Tuning an antibody against a DUF3892 protein

The target is a DUF3892 domain-containing protein from a Betaproteobacteria bacterium, with this sequence: MSARRIKAVRTRRLKGNEEVTHLGEGPGSGYRWLSVREVIRAIEAGERFYIEAGSESLLLSVQKASDGRKSLAVGFEPSAELLLTLPRDPG

The starting binder is an antibody Fv: VH: EVKLEESGGGLVQPGGSMKLSCVASRFESDLFRFNWVRQSPEKGLEWVAQIFSQAKNYATHYAESVKGRFTISRDDSKSSVYLQMNNLRAEDTGIYYCTGNQFLNWGQGTLVTVSA VL: DIVMTQAAPSVPVTPGESVSISCRSSKSLLNPNYGNLLYWFLQRPGQSPQLLIYRASKRLSGVPDRFSGSGSGTAFTLRISRVEAEDVGVYYCMQYLQFPYTFGAGTKLELK

Structure prediction before any mutation:
């Protein structure tokens, strides 16, 4: 029942835009890294992930583009843009 | 989709007490936070109180106008949120809404009338 | 407390016109990480408020694209292109930056 907290992201630049490639979870200073694809599969299998954004706890969901590509979304937003507010490295 | 339904409103004399309830459908109990918002012709929409989820240790916040008189609480096993209102005043009259995260979800409201 | 001001209490419109509704805050609503924490709601007659625009410019899923939000800091605008009969009601802005959350007094959109 408990949702899994994402605390950090890894990104890359693609055509000048920053894109999330991995999501980091876990207790303490070390993170267990999951690719975006792995997180999508886990959500579709019934697992729940969330982030903290200010005072908000926001659930991750999967959305599907018109061409069938799947991506993450945060809260009720149609995109994962808020993931970019997370740290890139362990503190 | 979270659905909210308030109940418990009615007529009460100044100085009296009343307890409002809000039943929530299917929600992420460890992540979902609740607010009470009231509406009157005189003051419009006015945020009253918030209770955080289990993830934030159920921390509470109150508008200054109700602090010390109102208590927000929740019972996740009953999918319910409560507002205990004590020492009620005429200015507490209004429609009370239960709302969720970022004010996305709103119940239908329950009317509270404080009148002699 | 952050004071939210909607200067116009009502705006009459003809169906098909475009209109703008203004909202000002007594303090900047810009958060460096999350953008402008300004929200717009519509309350249709006899209904609860419903969220339309979050973080100043983001449309909630299902809201028609004729609704758009703009502005930054202390001044914000909700624009409705080609107003339809279903758009009638009271529009509220709200700041979500800090407790206590505060609302504007509302602007009523009325068809002529």
């Amino acid at each position: 029942m408990s949702a899994r907290r994402i605390k950090a992201v890894r990104t890359r630049r693609l055509k000048g835009n920053e894109e999330v490639t991995h999501l980091g979870e876990g207790p303490g200073s070390g993170y267990r890294w999951l690719s975006v694809r792995e997180v999508i599969r886990a959500i579709e299998a019934g697992e729940r992930f969330y982030i903290e954004a200010g005072s908000e706890s926001l659930l991750l969901s999967v959305q599907k583009a018109s061409d069938g590509r799947k991506s993450l979304a945060v809260g009720f937003e149609p995109s994962a843009e808020l993931l970019l507010t997370l740290p890139r490295d362990p503190g | 989709e979270v659905k909210l339904e308030e109940s418990g409103g009615g007529l009460v004399q100044p100085g009296g007490s009343m307890k409002l309830s809000c039943v929530a459908s299917r929600f992420e109990s460890d992540l979902f936070r609740f607010n009470w918002v009231r509406q009157s012709p005189e003051k419009g929409l006015e945020w009253v109180a918030q209770i955080f989820s289990q993830a934030k240790n159920y921390a509470t916040h109150y508008a200054e106008s109700v602090k010390g008189r109102f208590t927000i609480s929740r019972d996740d096993s009953k999918s319910s949120v409560y507002l205990q209102m004590n020492n009620l005043r005429a200015e507490d009259t209004g429609i009370y809404y239960c709302t969720g995260n970022q004010f996305l979800n709103w119940g239908q409201g329950t009317l509270v009338t404080v009148s002699a | 407390d952050i004071v939210m001001t909607q200067a116009a209490p009502s705006v009459p419109v003809t169906p098909g016109e475009s209109v703008s509704i203004s909202c000002r805050s007594s303090k900047s609503l810009l958060n460096p990480n999350y953008g402008n924490l300004l929200y717009w709601f519509l309350q249709r007659p006899g209904q609860s408020p419903q969220l339309l625009i979050y973080r100043a410019s983001k449309r909630l899923s299902g809201v028609p694209d004729r609704f758009s939000g703009s502005g930054s800091g202390t001044a914000f605008t909700l624009r409705i292109s080609r107003v339809e009969a279903e758009d009638v009601g009271v529009y509220y802005c709200m700041q979500y930056l800090q407790f206590p959350y505060t609302f504007g007094a509302g602007t009523k959109l009325e068809l002529k």

The site spans the target's strands and loops from R48 to L59, along with A3, a loop bearing F76 and E77, and helical residues E81, L82 and T85. Target residues have no prefix, while H: and L: mark the antibody's heavy and light chains, each numbered sequentially. All structures and effects on binding described here come from prediction, not from experiment. Each mutant is built on and compared with the parent, the best design so far.

What happens when H:F52W enlarges a ring resting on S55 and H:Q102D replaces a glutamine lying against E56 and F76? The pair is predicted to weaken binding greatly. No reliable complex emerges, so new contacts are unknown, though an aspartate near E56 could suffer charge repulsion.

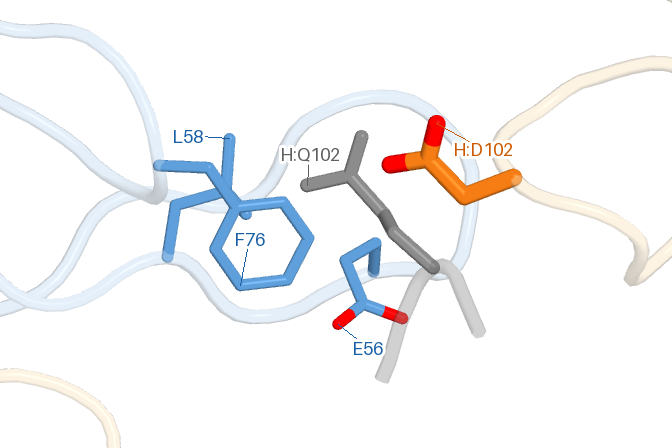
H:Q102D near E56, L58 and F76, with the old side chain gray, the new one orange and target residues blue. In every panel, a dashed line is a polar contact in that particular model; the discussion ignores those that don't recur across predictions.

H:R33 hydrogen-bonds to S55 and forms a salt bridge with E56, while H:L104 touches F76. How do H:R33N and H:L104K fare? They come out ahead in the prediction, and this mutant becomes the parent. The asparagine bonds to the S55 backbone, the lysine still touches F76, and H:K56 gains a bond to the G54 backbone. A shorter polar residue may fit this loop better, but either change could be responsible.

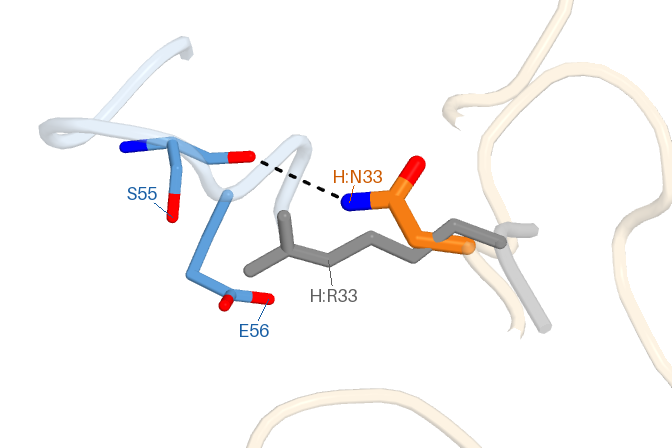
H:R33N beside S55 and E56.

H:L31 nestles among A3, Y50, S57 and L59, whereas H:N101 only grazes E56 and S57. What follows from H:L31Y with H:N101H? The calculation strongly disfavors them. It yields no trustworthy arrangement to inspect, so crowding by the larger rings is only a guess.

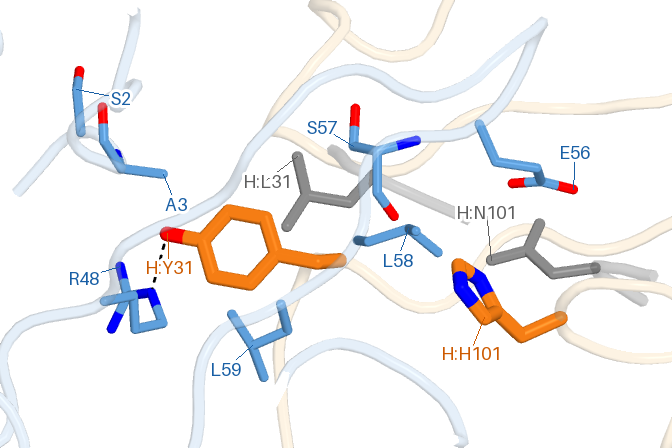
H:L31Y and H:N101H with A3, R48, E56, S57 and L59.

What if H:F52W, at the S55 contact, is paired with L:Y34W, replacing a tyrosine that touches A53, G54, L82 and T85 and bonds to the G54 backbone? This is expected to hurt. H:W52 still meets S55, but L:W34 keeps only A53 and L82. Tryptophan may match the surface between strand and helix less well than tyrosine.

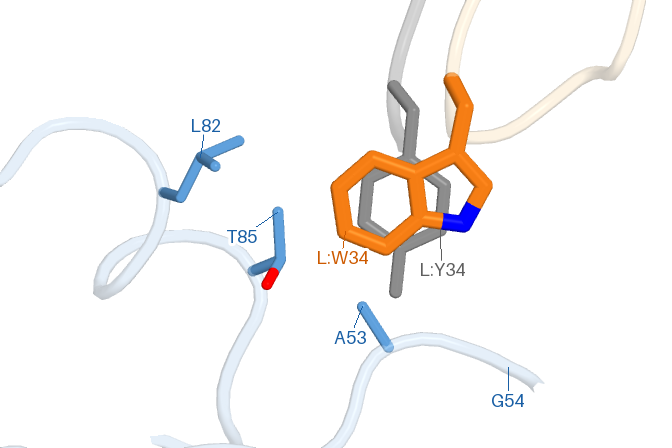
L:Y34W among A53, G54, L82 and T85.

H:D30 forms a salt bridge with R48. How does H:D30Q do alongside L:Y34E, which alters that same tyrosine? The mutant comes out behind in the prediction. The glutamine trades its bridge for hydrogen bonds to S2 and the A3 backbone, while the glutamate hardly reaches A53, G54 and S55. Losing the ring's broad contact is a plausible cost.

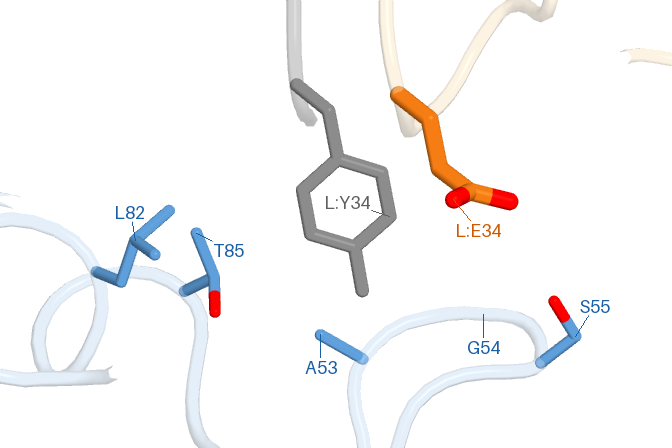
L:Y34E with A53, G54, S55, L82 and T85.

H:E28 pairs with R48 and touches L59, and H:K56 pairs with E52 and bonds to the G54 backbone. What do H:E28P and H:K56H do? Together they are computed to be unfavorable. Proline merely brushes R48, and histidine retains only a hydrogen bond to E52. The lost charge pairing may matter, as may proline's constraint on the loop.

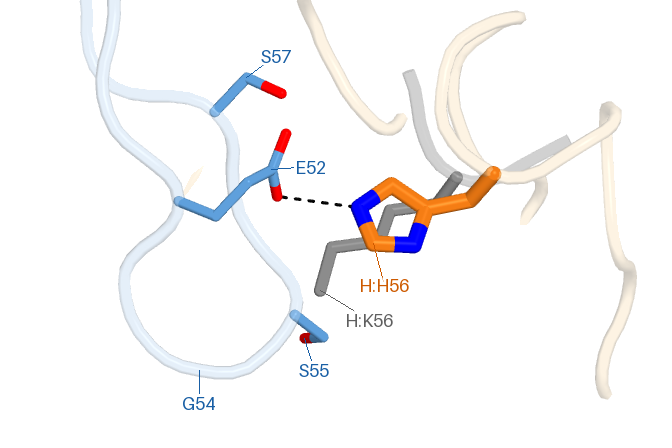
H:K56H near E52, G54, S55 and S57.

H:F52 rests on S55, and L:N33 on T85. Where do H:F52L and L:N33K leave the design? They are predicted to strengthen binding, and both pass into the new parent. Leucine keeps the S55 contact and H:K56 now joins it, although L:K33 scarcely meets T85 and L:Y34 lies less closely against G54. Perhaps the smaller leucine lets its neighbors settle, but the contacts give no clear explanation.

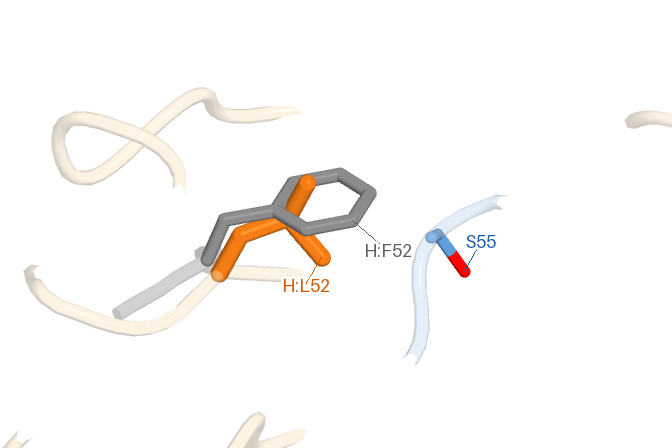
H:F52L beside S55.

What comes of H:L31Q, in the patch of A3, Y50, S57 and L59, together with H:Q102W, at the contact with E56 and F76? The mutant falls far behind in the prediction, with no dependable placement on the target. A polar amide may suit leucine's patch poorly, or tryptophan may be too bulky.

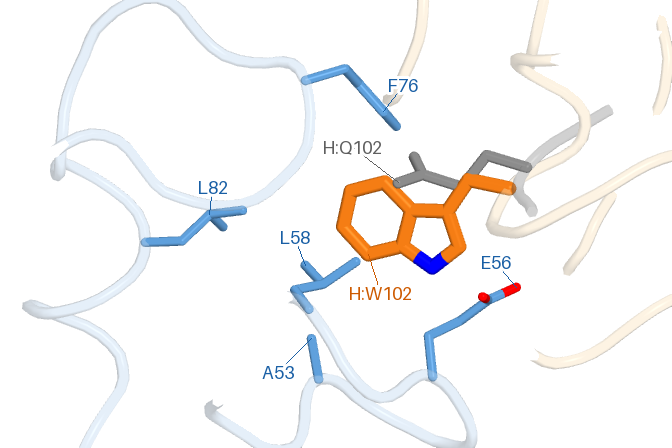
H:Q102W with A53, E56, L58, F76 and L82.

L:Y34 now touches A53, L82 and T85 and still bonds to G54, while the framework residue L:Y54 lies against F76 and E77. How do L:Y34N and L:Y54V compare? They are expected to hurt badly. Asparagine just skims T85, and valine keeps E77 but loses F76. The shorter side chains apparently cannot cover the hydrophobic surface that the rings reach.

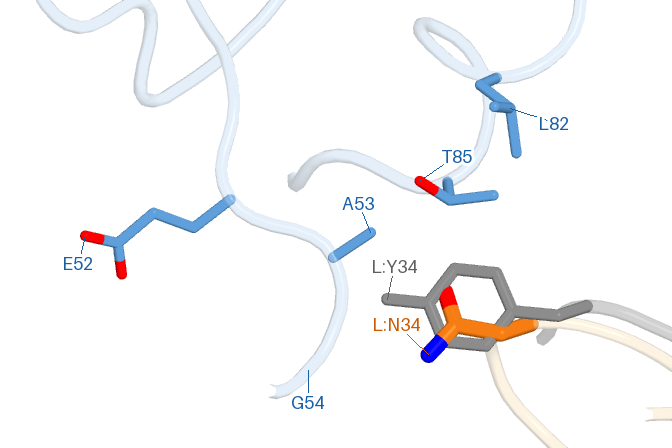
L:Y34N near A53, G54, L82 and T85.

L:L60 touches F76, and L:Y96 lies against E56 and hydrogen-bonds to it. What is the effect of L:L60V with L:Y96K? The calculation disfavors the pair. Lysine makes a salt bridge with E56, but valine nearly loses F76. The new bridge may not repay the lost close fit, since charged groups are costly to draw out of water.

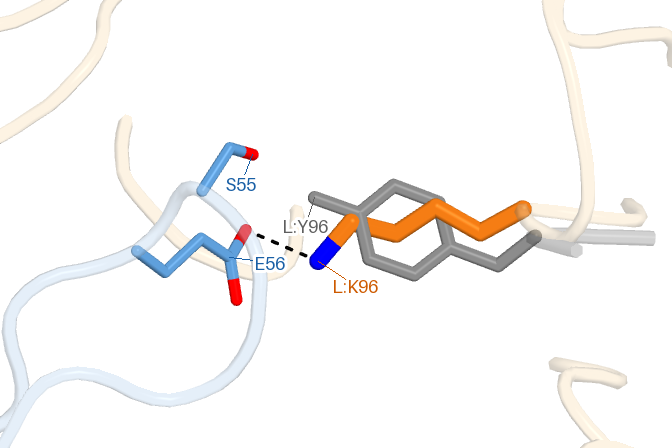
L:Y96K beside S55 and E56.

What about H:Q102H, at E56 and F76, combined with L:Y34E, removing the ring that spans A53, L82 and T85? The result is computed to be very unfavorable. Histidine keeps the glutamine's partners and adds L58. Glutamate holds A53 and the G54 backbone bond but leaves L82 and T85, which suggests that this bond cannot substitute for contact with the helix.

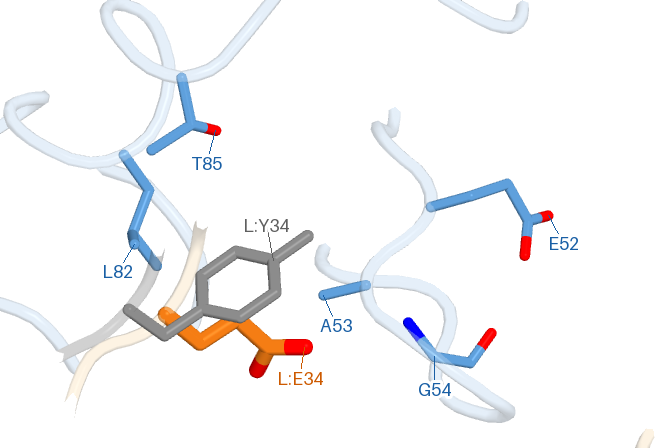
L:Y34E with E52, A53, G54, L82 and T85.

H:L31A trims the leucine touching A3, Y50, S57 and L59, and L:Y54F removes the hydroxyl from the ring at F76 and E77. Which way does the prediction move? The changes are predicted to weaken binding. Phenylalanine preserves the ring's contacts, whereas alanine reaches only M1 and L59, making the smaller side chain at H:31 the likelier cause.

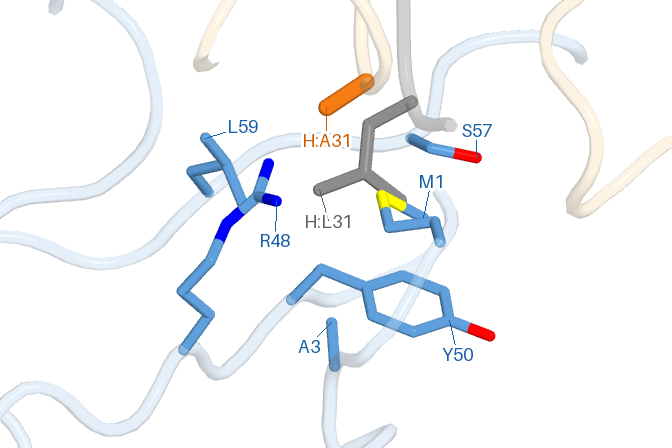
H:L31A among M1, A3, R48, Y50, S57 and L59.

H:S53 has only a glancing contact with S57, as does L:Y101 with S55. What do H:S53D and L:Y101A bring? The mutant comes out about level in the prediction, so the parent stays. Aspartate hydrogen-bonds to S57, and alanine makes no lasting contact. Gains such as a bond from H:N33 to E56 may offset losses such as the bridge from H:E28 to R48.

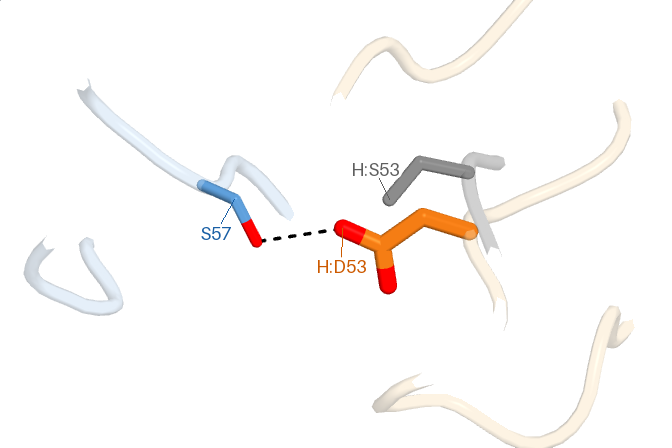
H:S53D beside S57.

H:K104 lies against F76, and L:R55 forms a salt bridge with E77. How does the design respond to H:K104I and L:R55W? It is heavily disfavored by the calculation. Isoleucine still meets F76, while tryptophan gives up E77 and touches L82. Both changes remove positive charge facing an acidic site, and the new hydrophobic contact seems not to compensate.

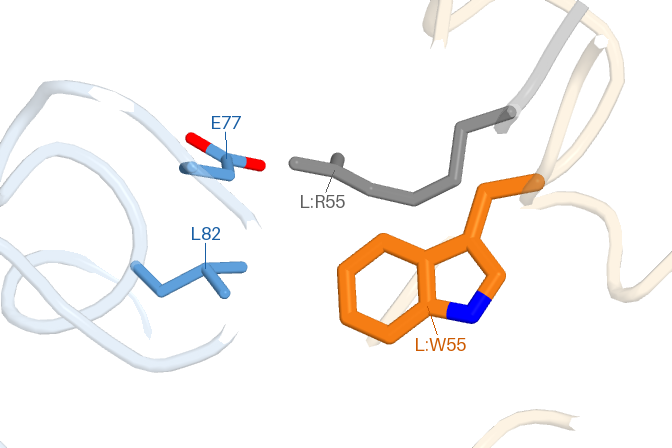
L:R55W with E77 and L82.

With H:D30 paired to R48 and L:R55 to E77, what should H:D30Q and L:R55Y do? They are predicted to weaken binding sharply. Glutamine finds no stable partner, and tyrosine only grazes E77. L:K58 shifts its bridge from E81 to E77, and L:Y34 loses its G54 bond. Disrupted charge pairing is a likely reason, though neither change is tested alone.

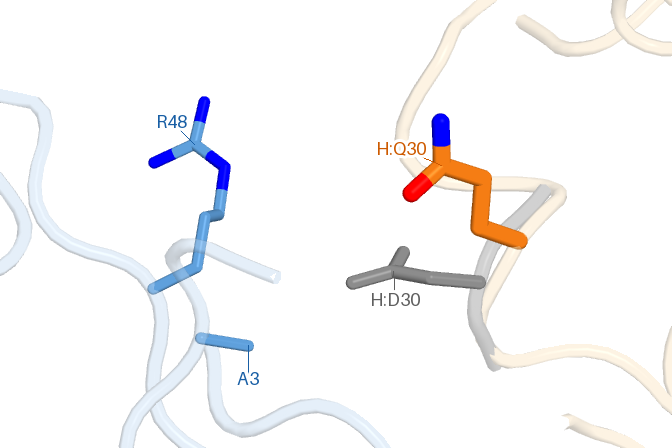
H:D30Q near A3 and R48.

H:K56 bridges to E52, touches S55 and bonds to the G54 backbone, while H:K104 meets F76. What results from H:K56Q and H:K104M? These are expected to hurt a great deal. Glutamine touches S55 and hydrogen-bonds to E52 but lacks the bridge and backbone bond, and methionine stays on F76. As with histidine at H:56, a neutral hydrogen bond appears a poor replacement for lysine's charge.

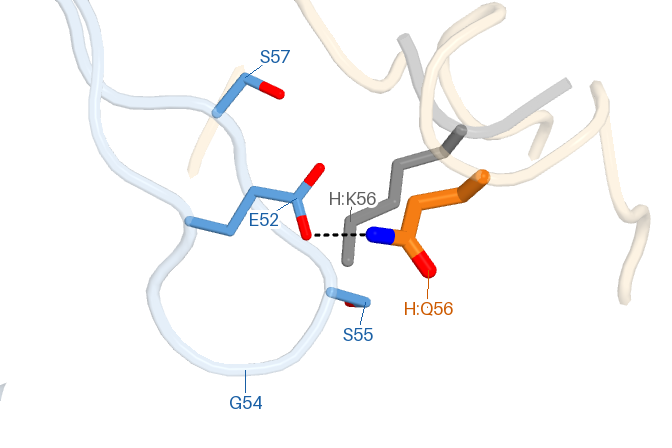
H:K56Q with E52, G54, S55 and S57.

H:D30F replaces a salt-bridge partner of R48, and L:K58R replaces that of E81. How does this mutant fare? Predicted binding is essentially unchanged, and the parent is kept. Phenylalanine settles against S2, A3 and Y50, and arginine bridges to E77 as well as E81. These gains may balance the loss of the aspartate's bridge and of the bond from L:Y34 to G54.

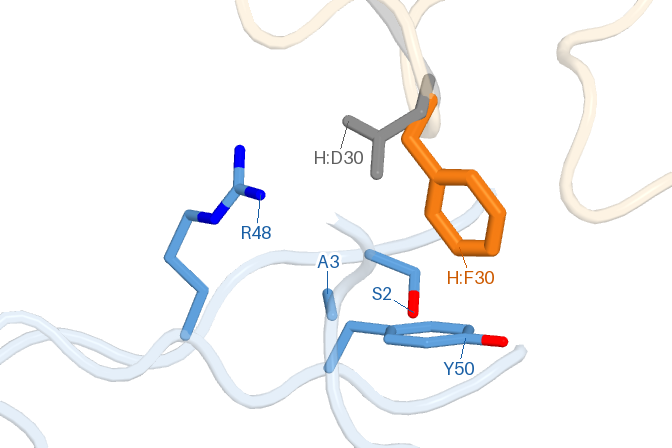
H:D30F among S2, A3, R48 and Y50.

What if H:L31A, again at A3, Y50, S57 and L59, comes with H:N101K, whose asparagine lightly brushes E56, S57 and F76? The combination is computed to be highly unfavorable. Alanine retains only L59, lysine hardly meets F76, and H:L52 and H:K56 both slip off S55. The missing leucine probably costs something again, and the lysine may further disturb the fit.

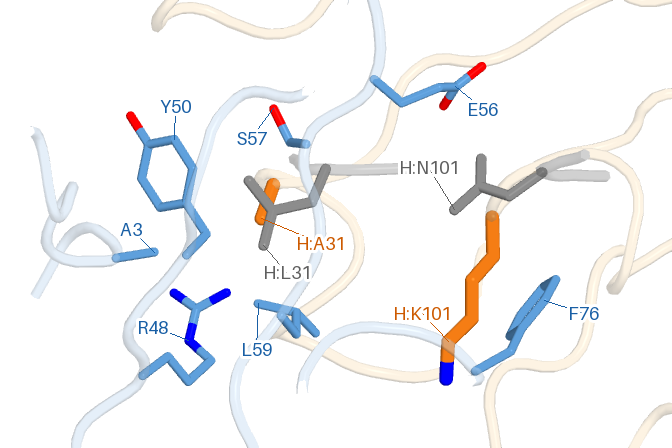
H:L31A and H:N101K with A3, Y50, E56, S57, L59 and F76.

The best design carries H:R33N, H:L104K, H:F52L and L:N33K. It comes out far ahead of the start in the prediction, with a confidently modelled interface. Its sequence is: VH: EVKLEESGGGLVQPGGSMKLSCVASRFESDLFNFNWVRQSPEKGLEWVAQILSQAKNYATHYAESVKGRFTISRDDSKSSVYLQMNNLRAEDTGIYYCTGNQFKNWGQGTLVTVSA VL: DIVMTQAAPSVPVTPGESVSISCRSSKSLLNPKYGNLLYWFLQRPGQSPQLLIYRASKRLSGVPDRFSGSGSGTAFTLRISRVEAEDVGVYYCMQYLQFPYTFGAGTKLELK

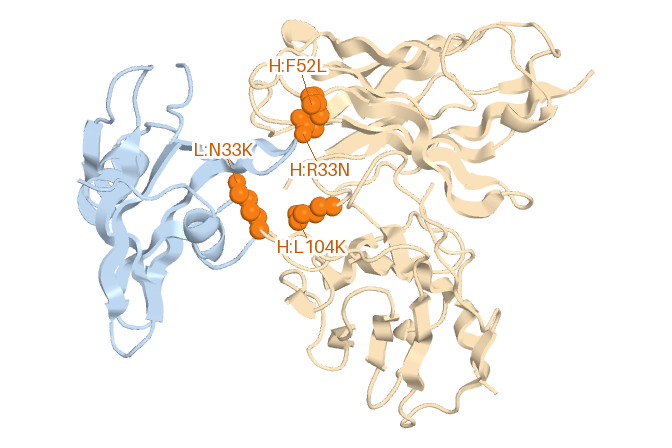
The final complex, with the target pale blue, the binder pale orange and side chains that differ from the start as orange spheres.

Because the changes all come in pairs, what this target wants at any one position is an inference. The predictions favor leucine at H:31 against A3, Y50, S57 and L59, and tyrosine at L:34 reaching from A53 to L82 and T85. Every mutant that alters either falls behind. They also favor keeping F76 covered by a ring at L:54, leucine at L:60, glutamine at H:102 and lysine at H:104.

For the acidic residues, the predictions favor positive partners: lysine at H:56 for E52, arginine at L:55 for E77, and lysine or arginine at L:58 for E81. Around S55 and E56, however, they favor uncharged ones, namely asparagine at H:33, leucine at H:52 and tyrosine at L:96. H:E28 and H:D30 pair with R48, though either bridge can vanish in a mutant that stays level. The calculations argue against shrinking or enlarging H:L31 and L:Y34, against neutralizing H:K56 or L:R55, and against assuming that an added salt bridge or a bigger ring will improve the fit.